The target was a ribosomal-protein-alanine N-acetyltransferase from Lachnospira, or possibly one domain of it: MQLEYSIDNYILKVLDEGHADIVLDFYKRNKESFNPYETAKPENFYSTEYIALMLNAEYNAIIKGKYVRFYLFEKDKPDYVVATFSFSNIILGYTKSCNIGYKVDIAYQNRGIATKFIPICVDLVIADKNIHRFNSYVLTTNYPSLKVMEKLNWIDEGIAHKYAYLDHDWRDHKHFVYINN

The starting design was a helical minibinder of 93 residues: NEVERFLEEMMEAIESLKEALINGEMSREEVRDGLDFLFEMTVRRIERVYKRLNGSSNSKVSSQIRKQLDFYRDKAFENLLKQVFQAKKEKKQ

Structure prediction before any mutation:
Amino acid sequence: MQLEYSIDNYILKVLDEGHADIVLDFYKRNKESFNPYETAKPENFYSTEYIALMLNAEYNAIIKGKYVRFYLFEKDKPDYVVATFSFSNIILGYTKSCNIGYKVDIAYQNRGIATKFIPICVDLVIADKNIHRFNSYVLTTNYPSLKVMEKLNWIDEGIAHKYAYLDHDWRDHKHFVYINN
Amino acid sequence: NEVERFLEEMMEAIESLKEALINGEMSREEVRDGLDFLFEMTVRRIERVYKRLNGSSNSKVSSQIRKQLDFYRDKAFENLLKQVFQAKKEKKQ
């Protein structure tokens, strides 16, 4: 795996704690767009200190092969995060599986970013870790993400009942799978 | 200092790669790729410190650091394999 991948007018990057300010800006700009579909954030999440600690923890998980996270930039806007794509719960044993997550900046939503870059990031993770099974869990009311999974033709494995705690309740998610044969 | 901390984190990560190889969670090839990536990230963190101290990046210093780290990366992989072999030998007793 490399620190940077150039794709058309974009760059995918692996970041570290030195990029805390630009990552904080991404989360601040998108607070209202992201929060309805995610678990509650800690009280101090929107601070340089918290984001630096998060990036350092992610860095250590990445180098141990337990995690992957890419940040997407336009080549001419190196300080503006367009999207992020994560691969968590990496199991390299019998299943060779992980979970994918993604977030797209409000100004870039509905412009095909997720449908373009999810396959690219999946291929990078396959090349690096030979993952066989990619899981996506999408809140049943997250219609934009449901549409993305449909456009990508991921396998619909049904409802993950009460999969995650969001908005003071255990919420159902749709379970989608991509299989690398 | 920052550079010292980065080197400590790198050493901890090498230990974790060793454990992953011992436990069968990663292959030798996956551990080698992990070491290559770890050293590239460590170089980036160190170069950022030097850029901060000296203004813009110094390509001569970066090239020398990179050559030294490439050498130590290869030695670290050899040593890691030796340590894994010894750990498996001792486990069988």
């Amino acid at each position: 795996m490399q620190l940077e991948y150039s794709i058309d007018n974009y760059i995918l990057k692996v970041l570290d704690e030195g990029h805390a300010d630009i990552v904080l800006d991404f989360y601040k700009r998108n607070k209202e767009s992201f929060n309805p579909y995610e678990t509650a954030k800690p009280e101090n999440f929107y601070s340089t200190e918290y984001i630096a600690l998060m990036l350092n923890a992610e860095y250590n998980a990445i180098i141990k092969g337990k995690y992957v996270r890419f940040y997407l930039f336009e080549k001419d806007k190196p300080d503006y995060v367009v999207a992020t794509f994560s691969f968590s719960n990496i199991i390299l044993g019998y299943t060779k599986s992980c979970n994918i997550g993604y977030k797209v900046d409000i100004a870039y939503q509905n412009r095909g970013i997720a449908t373009k870059f999810i396959p690219i990031c999946v291929d990078l993770v396959i090349a690096d870790k030979n993952i066989h099974r990619f899981n996506s869990y999408v809140l049943t009311t997250n219609y934009p993400s449901l549409k993305v999974m449909e456009k990508l033709n991921w396998i619909d494995e049904g409802i993950a009942h009460k999969y995650a705690y969001l908005d003071h309740d255990w919420r159902d998610h749709k379970h989608f799978v991509y299989i690398n044969n | 200092n920052e550079v010292e901390r980065f080197l400590e984190e790198m050493m901890e990560a090498i230990e974790s790669l060793k454990e992953a190889l011992i436990n069968g969670e990663m292959s030798r090839e996956e551990v080698r790729d992990g070491l290559d990536f770890l050293f590239e990230m460590t170089v980036r963190r160190i170069e950022r410190v030097y850029k901060r101290l000296n203004g813009s990046s110094n390509s001569k210093v970066s090239s020398q650091i990179r050559k030294q780290l490439d050498f130590y990366r290869d030695k670290a992989f050899e040593n890691l394999l030796k340590q894994v072999f010894q750990a498996k030998k001792e486990k069988k007793q």

The site on the target combined a largely hydrophobic patch (M1, L3, V14, Y59, I62 and I63) with acidic D16 and E17 in a loop and basic K64 in a helix. The binder's second helix laid F37, L38 and M41 on the patch and offered R44, R45 and R48 to the acids, while its first helix touched target I63 and K64. All structures and outcomes here are unverified predictions from a structural model, not measurements.

Each variant was made from, and compared with, the parent sequence, meaning the best design up to that point.

## Positions 21 and 41

Changing L to M at position 21 and M to F at position 41 was predicted to stabilize the complex. Binder M41 had rested on target Y59 and I63. F41 kept both and also reached target L3, V14 and L15, while position 21 made no lasting contact before or after. A broad aromatic ring filling the hydrophobic patch was the likelier source of the gain, although the substitutions were not tried separately. Both entered the parent sequence.

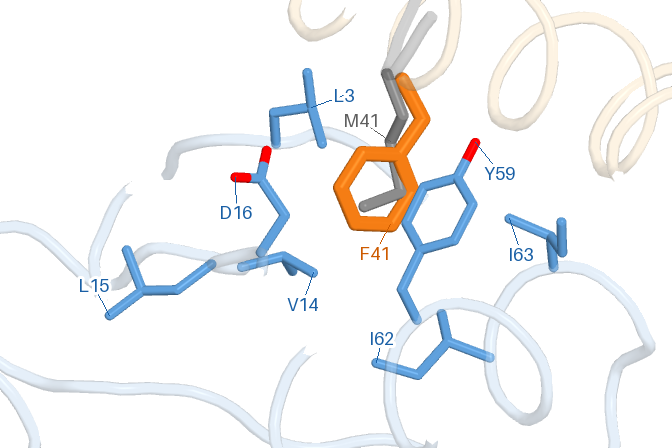
M to F at binder position 41, with the old side chain in gray, the new one in orange, and target residues including L3, V14, Y59 and I63 in blue. Each close-up shows one of several predicted models, with close polar atoms joined by dashes; the text goes by what most predictions agree on, which may be fewer bonds.

## Position 38

Once L to Y at position 38 was made, the predicted interaction was severely undermined. Binder L38, in the second helix, had packed against target I63, but the tyrosine variant could not be placed reliably on the target. A longer, rigid ring with a polar tip may not have fitted where leucine did. L38 stayed.

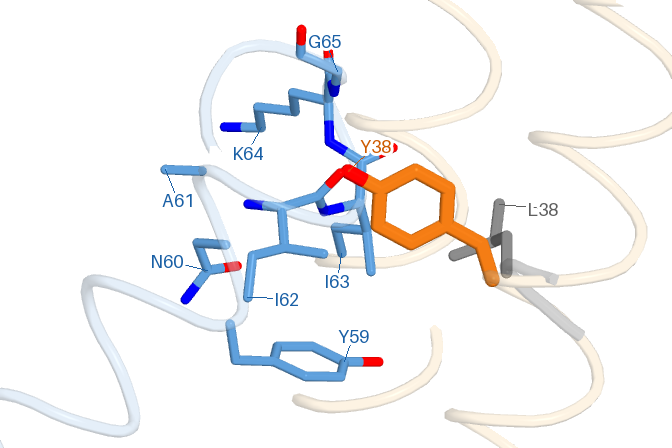
L to Y at position 38, laid onto the parent's pose, near target Y59, I62, I63 and K64.

## Position 42

Put simply, T to Y at position 42 made the modelled binder stick much less tightly. Binder T42 had only grazed target Y59, and with tyrosine no dependable binding arrangement emerged. The light contact evidently was no guarantee of room for a ring, and threonine was kept.

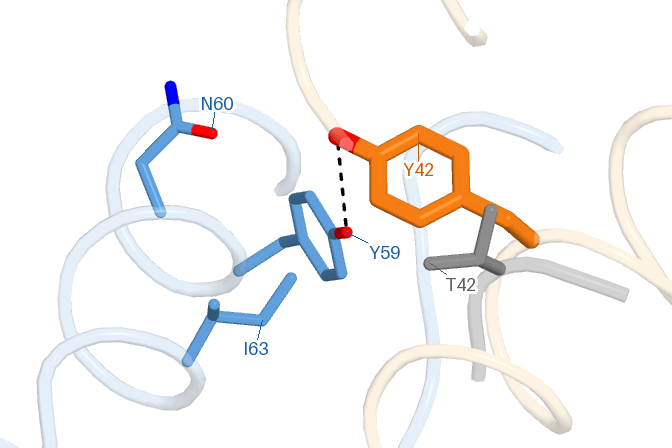
T to Y at position 42, with target Y59, N60 and I63.

## Position 9

After E to N at position 9, the predicted affinity was about the same. Binder E9, in the first helix, had both hydrogen-bonded to and packed against target N60. The shorter, neutral asparagine preserved the hydrogen bond alone, and binder F41 picked up a contact with target D16. The negative charge seemed dispensable, but the substitution was not adopted.

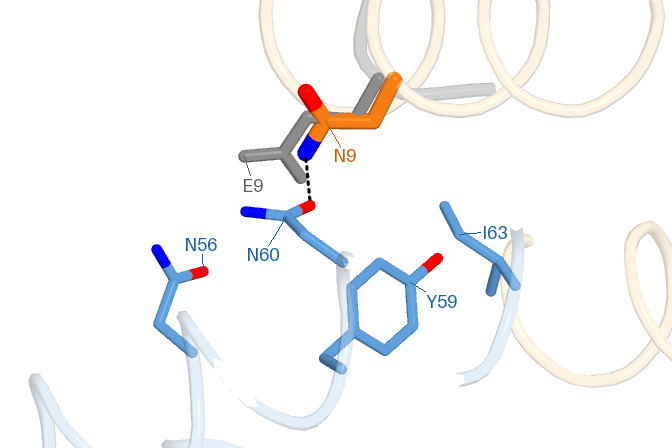
E to N at position 9, with target N56, Y59, N60 and I63.

## Positions 37 and 48

Changing F to W at position 37 and R to Y at position 48 greatly destabilized the modelled complex, leaving its arrangement uncertain. Binder F37 had lain against target M1, Q2, L3, V14 and I62, and binder R48 had formed a salt bridge with target D16 and touched G18. Tryptophan may have crowded the patch, and tyrosine could not replace the charge pairing. Either or both could have been responsible, and neither was kept.

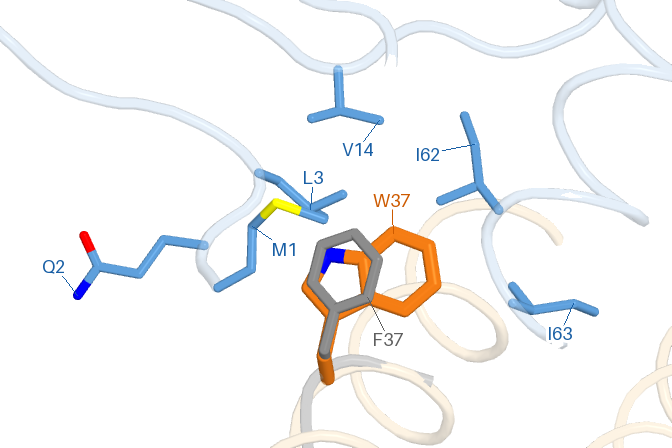
F to W at position 37, laid onto the parent's pose, near target M1, Q2, L3, V14 and I62.

## Position 45

Once R to K at position 45 was made, the predicted interaction was strengthened. Binder R45 had paired with target E17 while hydrogen-bonding to and leaning on target Y59. Lysine kept the E17 salt bridge but lay against target D16 instead.

The binder also shifted. In its first helix, S16 gained a hydrogen bond to target K64, and L17 settled on target I63 and K64. Binder E9 lost its packing on target N60, binder E12 its salt bridge with target K64, and binder A13 its contact with target I63. The slimmer cation may have allowed a better overall seating, and K45 joined the parent sequence.

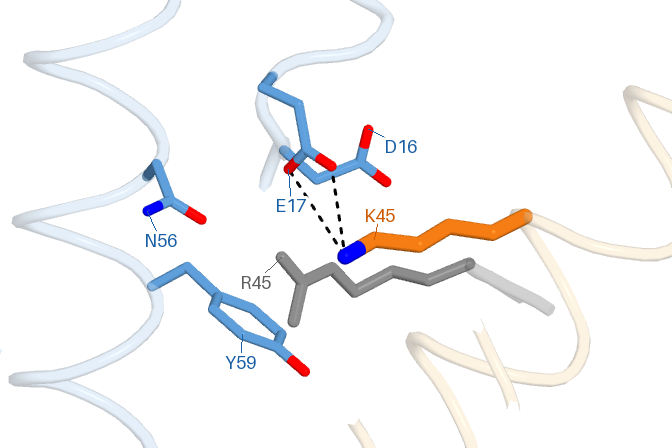
R to K at position 45, with target D16, E17, N56 and Y59.

## Position 13

Put simply, A to F at position 13 was predicted to make the binder stick far less tightly. Binder A13 no longer had a persistent target contact, yet the phenylalanine variant had no trustworthy placement. The first helix probably passed too near the target to admit a ring here. Alanine remained.

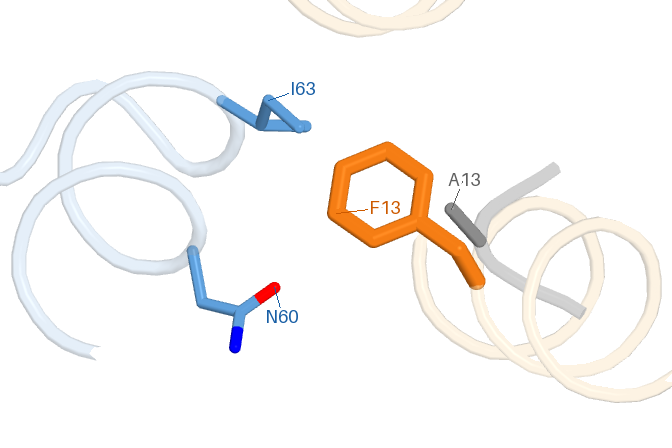
A to F at position 13, laid onto the parent's pose, near target N60 and I63.

## Position 14

After I to V at position 14, the computed affinity was essentially the same. Neither side chain on the binder's first helix engaged the target consistently, so removing one carbon had little to disturb at the interface. The parent sequence kept isoleucine.

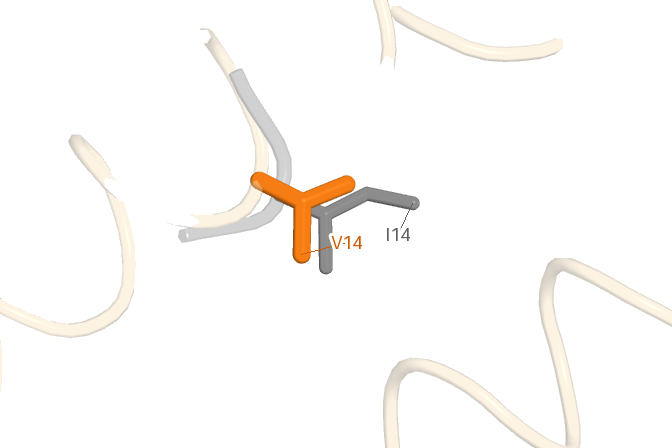
I to V at position 14, with no target residue close enough to be drawn.

## Positions 13 and 36

Changing A to F at position 13 and D to N at position 36 was predicted to destabilize the complex markedly. Neither original residue had held a target contact, nor did binder N36. F13 packed against target N60, I63 and K64, but the binder moved. Its F37 gained target Q2 and its K45 gained target Y59, while its S16 and L17 lost their hold on target I63 and K64.

Together with the single substitution, this suggested that a ring at position 13 made its own contacts at the expense of its neighbours. The pair was discarded.

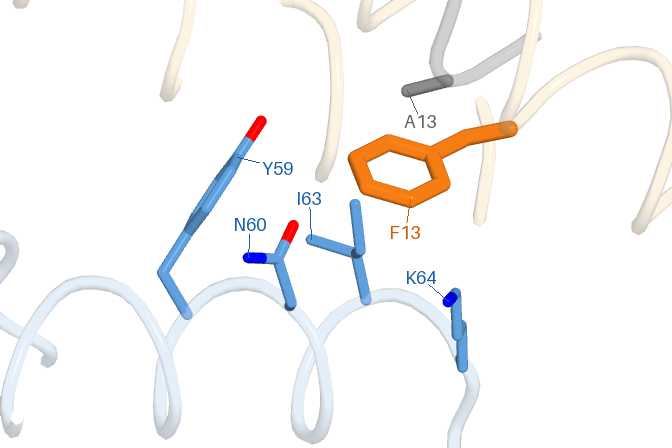
A to F at position 13, with target Y59, N60, I63 and K64.

## Position 34

Once G to V at position 34 was made, the modelled interaction was badly undermined. Like glycine, valine on the second helix only brushed target I63. Binder A13 gained a contact with target I63 and binder F37 with target Q2 and V14, but binder S16 and L17 again let go of target I63 and K64. The branched side chain may have disturbed how the helices sat together on the target. Glycine was retained.

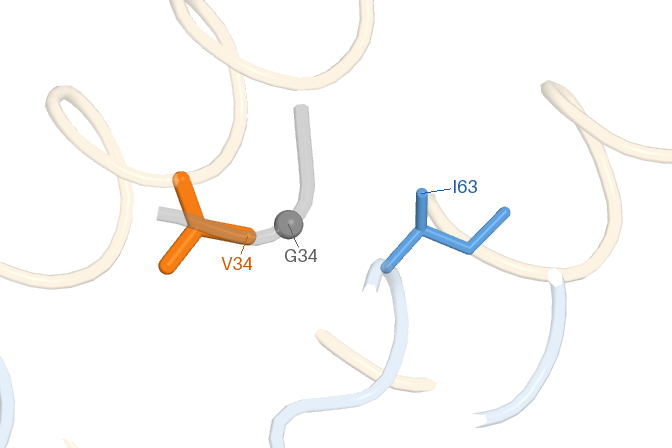
G to V at position 34, with target I63.

## Positions 20 and 68

Put simply, A to L at position 20 with Q to E at position 68 left the binder predicted to stick much as before. Binder A20 had scarcely reached target K64. Leucine packed against it, but the hydrogen bond from binder S16 to that lysine disappeared, perhaps an even trade. Position 68, in the third helix, had no regular target contact either way. Neither substitution was carried forward.

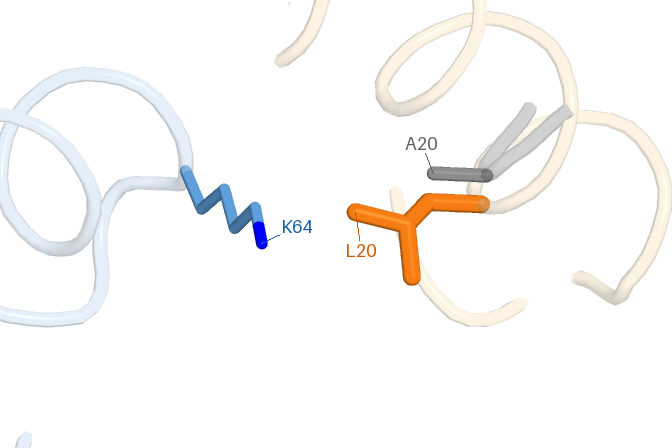
A to L at position 20, with target K64.

## Position 37

After F to L at position 37, the predicted affinity was higher. Binder F37 had touched target M1, L3 and I62, whereas leucine touched only M1, and binder L17 also lost its contact with target K64. These losses did not explain the gain. One possibility was that a smaller hydrophobic side chain fitted more comfortably beside binder F41. L37 became part of the parent sequence.

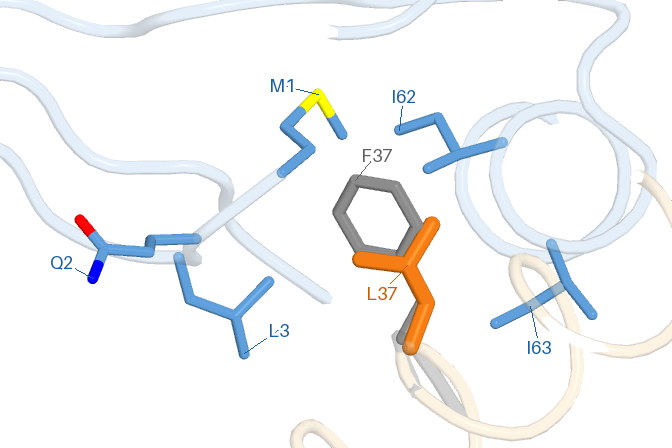
F to L at position 37, with target M1, Q2, L3, I62 and I63.

## Positions 16 and 28

Changing S to E at position 16 and R to E at position 28 left the modelled stability of the complex about unchanged. Binder S16's hydrogen bond to target K64 became a salt bridge, while position 28 stayed out of the interface. An exposed charge pair competes with water and may have been worth no more than the bond it replaced. The parent sequence stood.

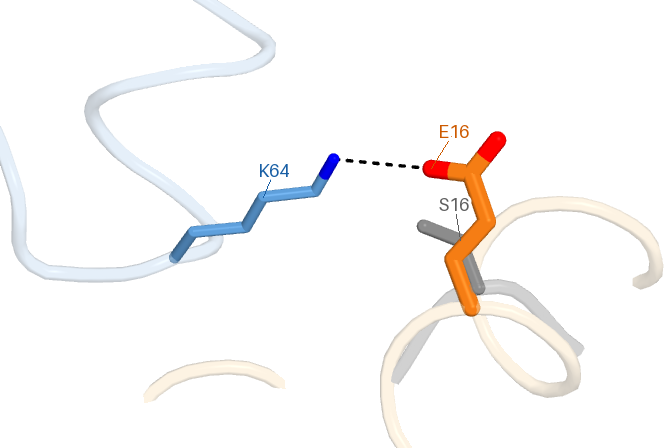
S to E at position 16, with target K64.

## Position 44

Once R to Y at position 44 was made, the predicted interaction was undermined. Binder R44 had hydrogen-bonded to the backbone of target V14 and formed a salt bridge with target D16. Tyrosine gave up both and rested on target H19. The lost bonds, an awkward fit of the ring against this loop, or both could have contributed. Arginine stayed.

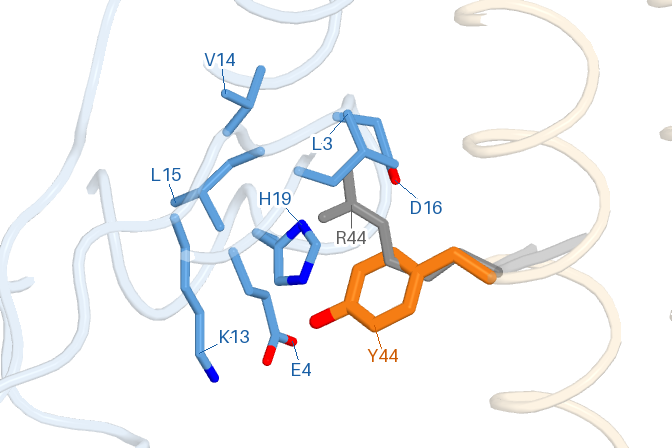
R to Y at position 44, with target V14, D16 and H19 among the residues drawn.

## Positions 44 and 77

Put simply, R to E at position 44 with F to W at position 77 was predicted to make the binder stick about as tightly as before. Binder E44 also gave up arginine's bonds to target V14 and D16, and merely skimmed target L3. Position 77, in the third helix, had no stable target contact with either ring.

The contacts did not explain this tolerance. Unless W77 compensated indirectly, arginine's bonds were dispensable, and tyrosine's cost had more to do with its ring. Neither substitution was adopted.

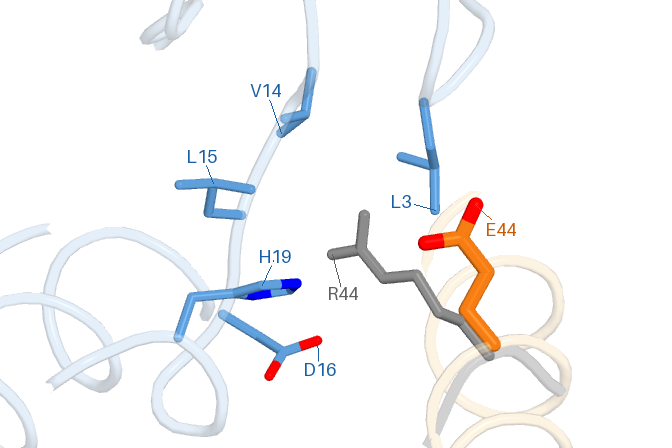
R to E at position 44, with target L3, V14, D16 and H19.

## Positions 40 and 41

After E to Y at position 40 and F to Y at position 41, the predicted affinity was far lower. Binder Y40 lay on target L3, as glutamate had. Y41 kept phenylalanine's contacts with target L3, V14, D16, Y59 and I63 but lost I62. Binder L37 also left target M1, and binder R44 lost its bonds to target V14 and D16. Burying a hydroxyl in the hydrophobic patch was a plausible cause, though the bulk of Y40 could also have mattered. Both were dropped.

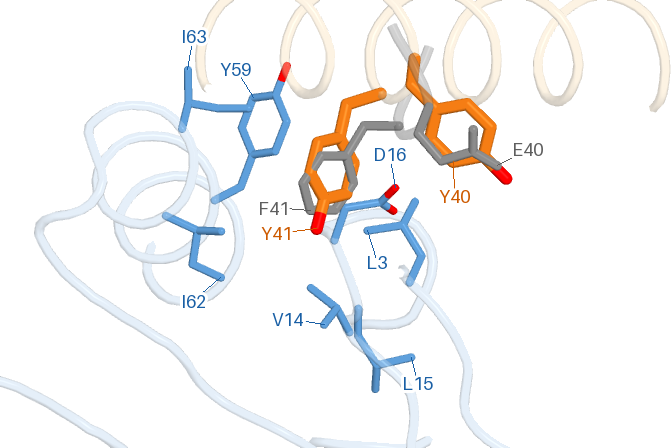
F to Y at position 41 and E to Y at position 40, with target L3, V14, D16, Y59, I62 and I63.

## Position 6

Changing F to M at position 6 left the complex about as stable in the model. Binder F6, early in the first helix, had only just reached target E17, and methionine made no sustained contact. The ring apparently added little to the interface, and the parent sequence was left as it was.

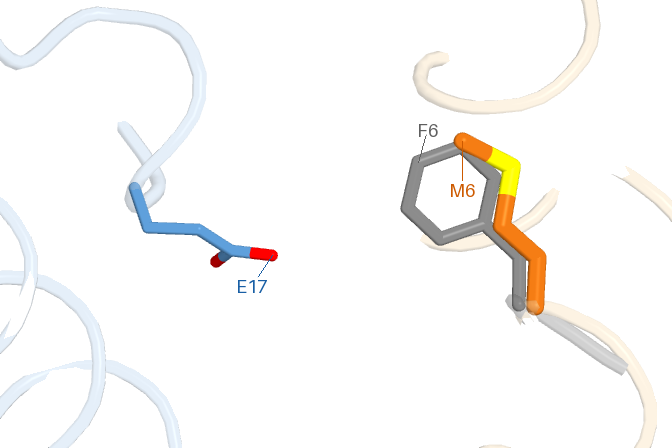
F to M at position 6, with target E17.

## Positions 30 and 40

Once E to L at position 30 and E to D at position 40 were made, the predicted interaction was preserved. Binder position 30 still packed on target L92, and position 40 on target L3. These peripheral contacts seemed undemanding, since even a leucine facing a leucine brought no evident benefit in this pair. Neither substitution was kept.

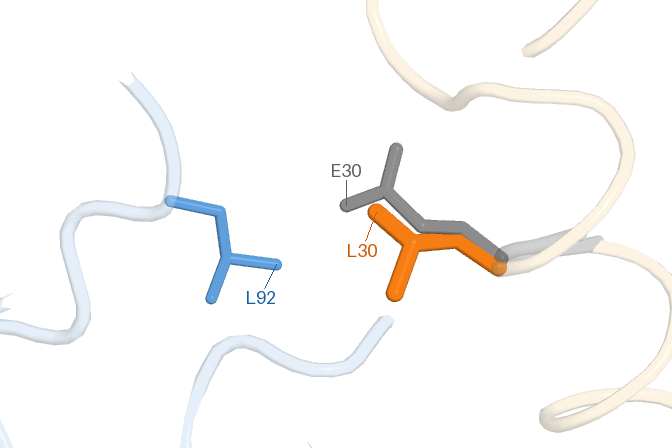
E to L at position 30, with target L92.

## The resulting design

The best design carried L to M at position 21, F to L at position 37, M to F at position 41 and R to K at position 45: NEVERFLEEMMEAIESLKEAMINGEMSREEVRDGLDLLFEFTVRKIERVYKRLNGSSNSKVSSQIRKQLDFYRDKAFENLLKQVFQAKKEKKQ

It was predicted to bind far better than the starting design, with a confidently modelled interface.

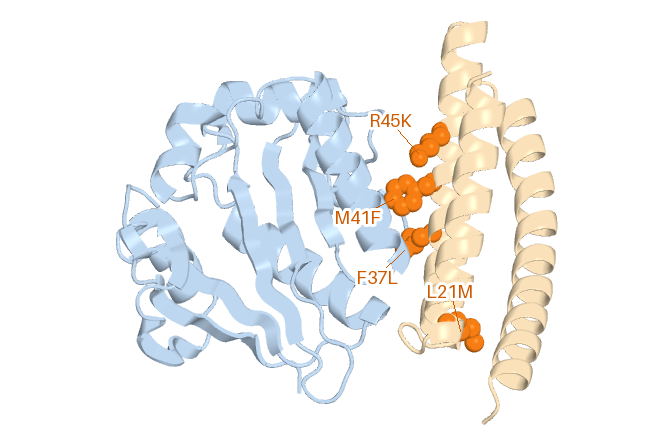
The whole final complex, with the target in pale blue, the binder in pale orange and the side chains that differ from the start as orange spheres.

The predictions favored a hydrophobic centre on the binder's second helix, with F41 spanning target L3, V14, Y59, I62 and I63. Beside it, they favored moderately sized side chains: L37 on target M1 and L38 on target I63. Binder L17 and S16 added packing on target I63 and a hydrogen bond to target K64.

Facing the target's acidic loop, lysine was preferred to arginine at binder position 45, where it paired with target E17. Binder R44 and R48 paired with target D16, although R44 appeared replaceable and R48 was never changed alone. Like charges remained between binder E9 and target E17, and between binder D33 and target D128, with no evidence that removing them would help.

Above all, the predictions argued against extra bulk around this centre: valine at binder position 34, phenylalanine at 13, and tyrosine at 38, 42 or 44. Tryptophan at 37 and tyrosine at 40, 41 or 48 were also suspect, though tried only in pairs. The modelled target favored one well-placed aromatic ring, compact neighbours and positive charge toward its acidic loop.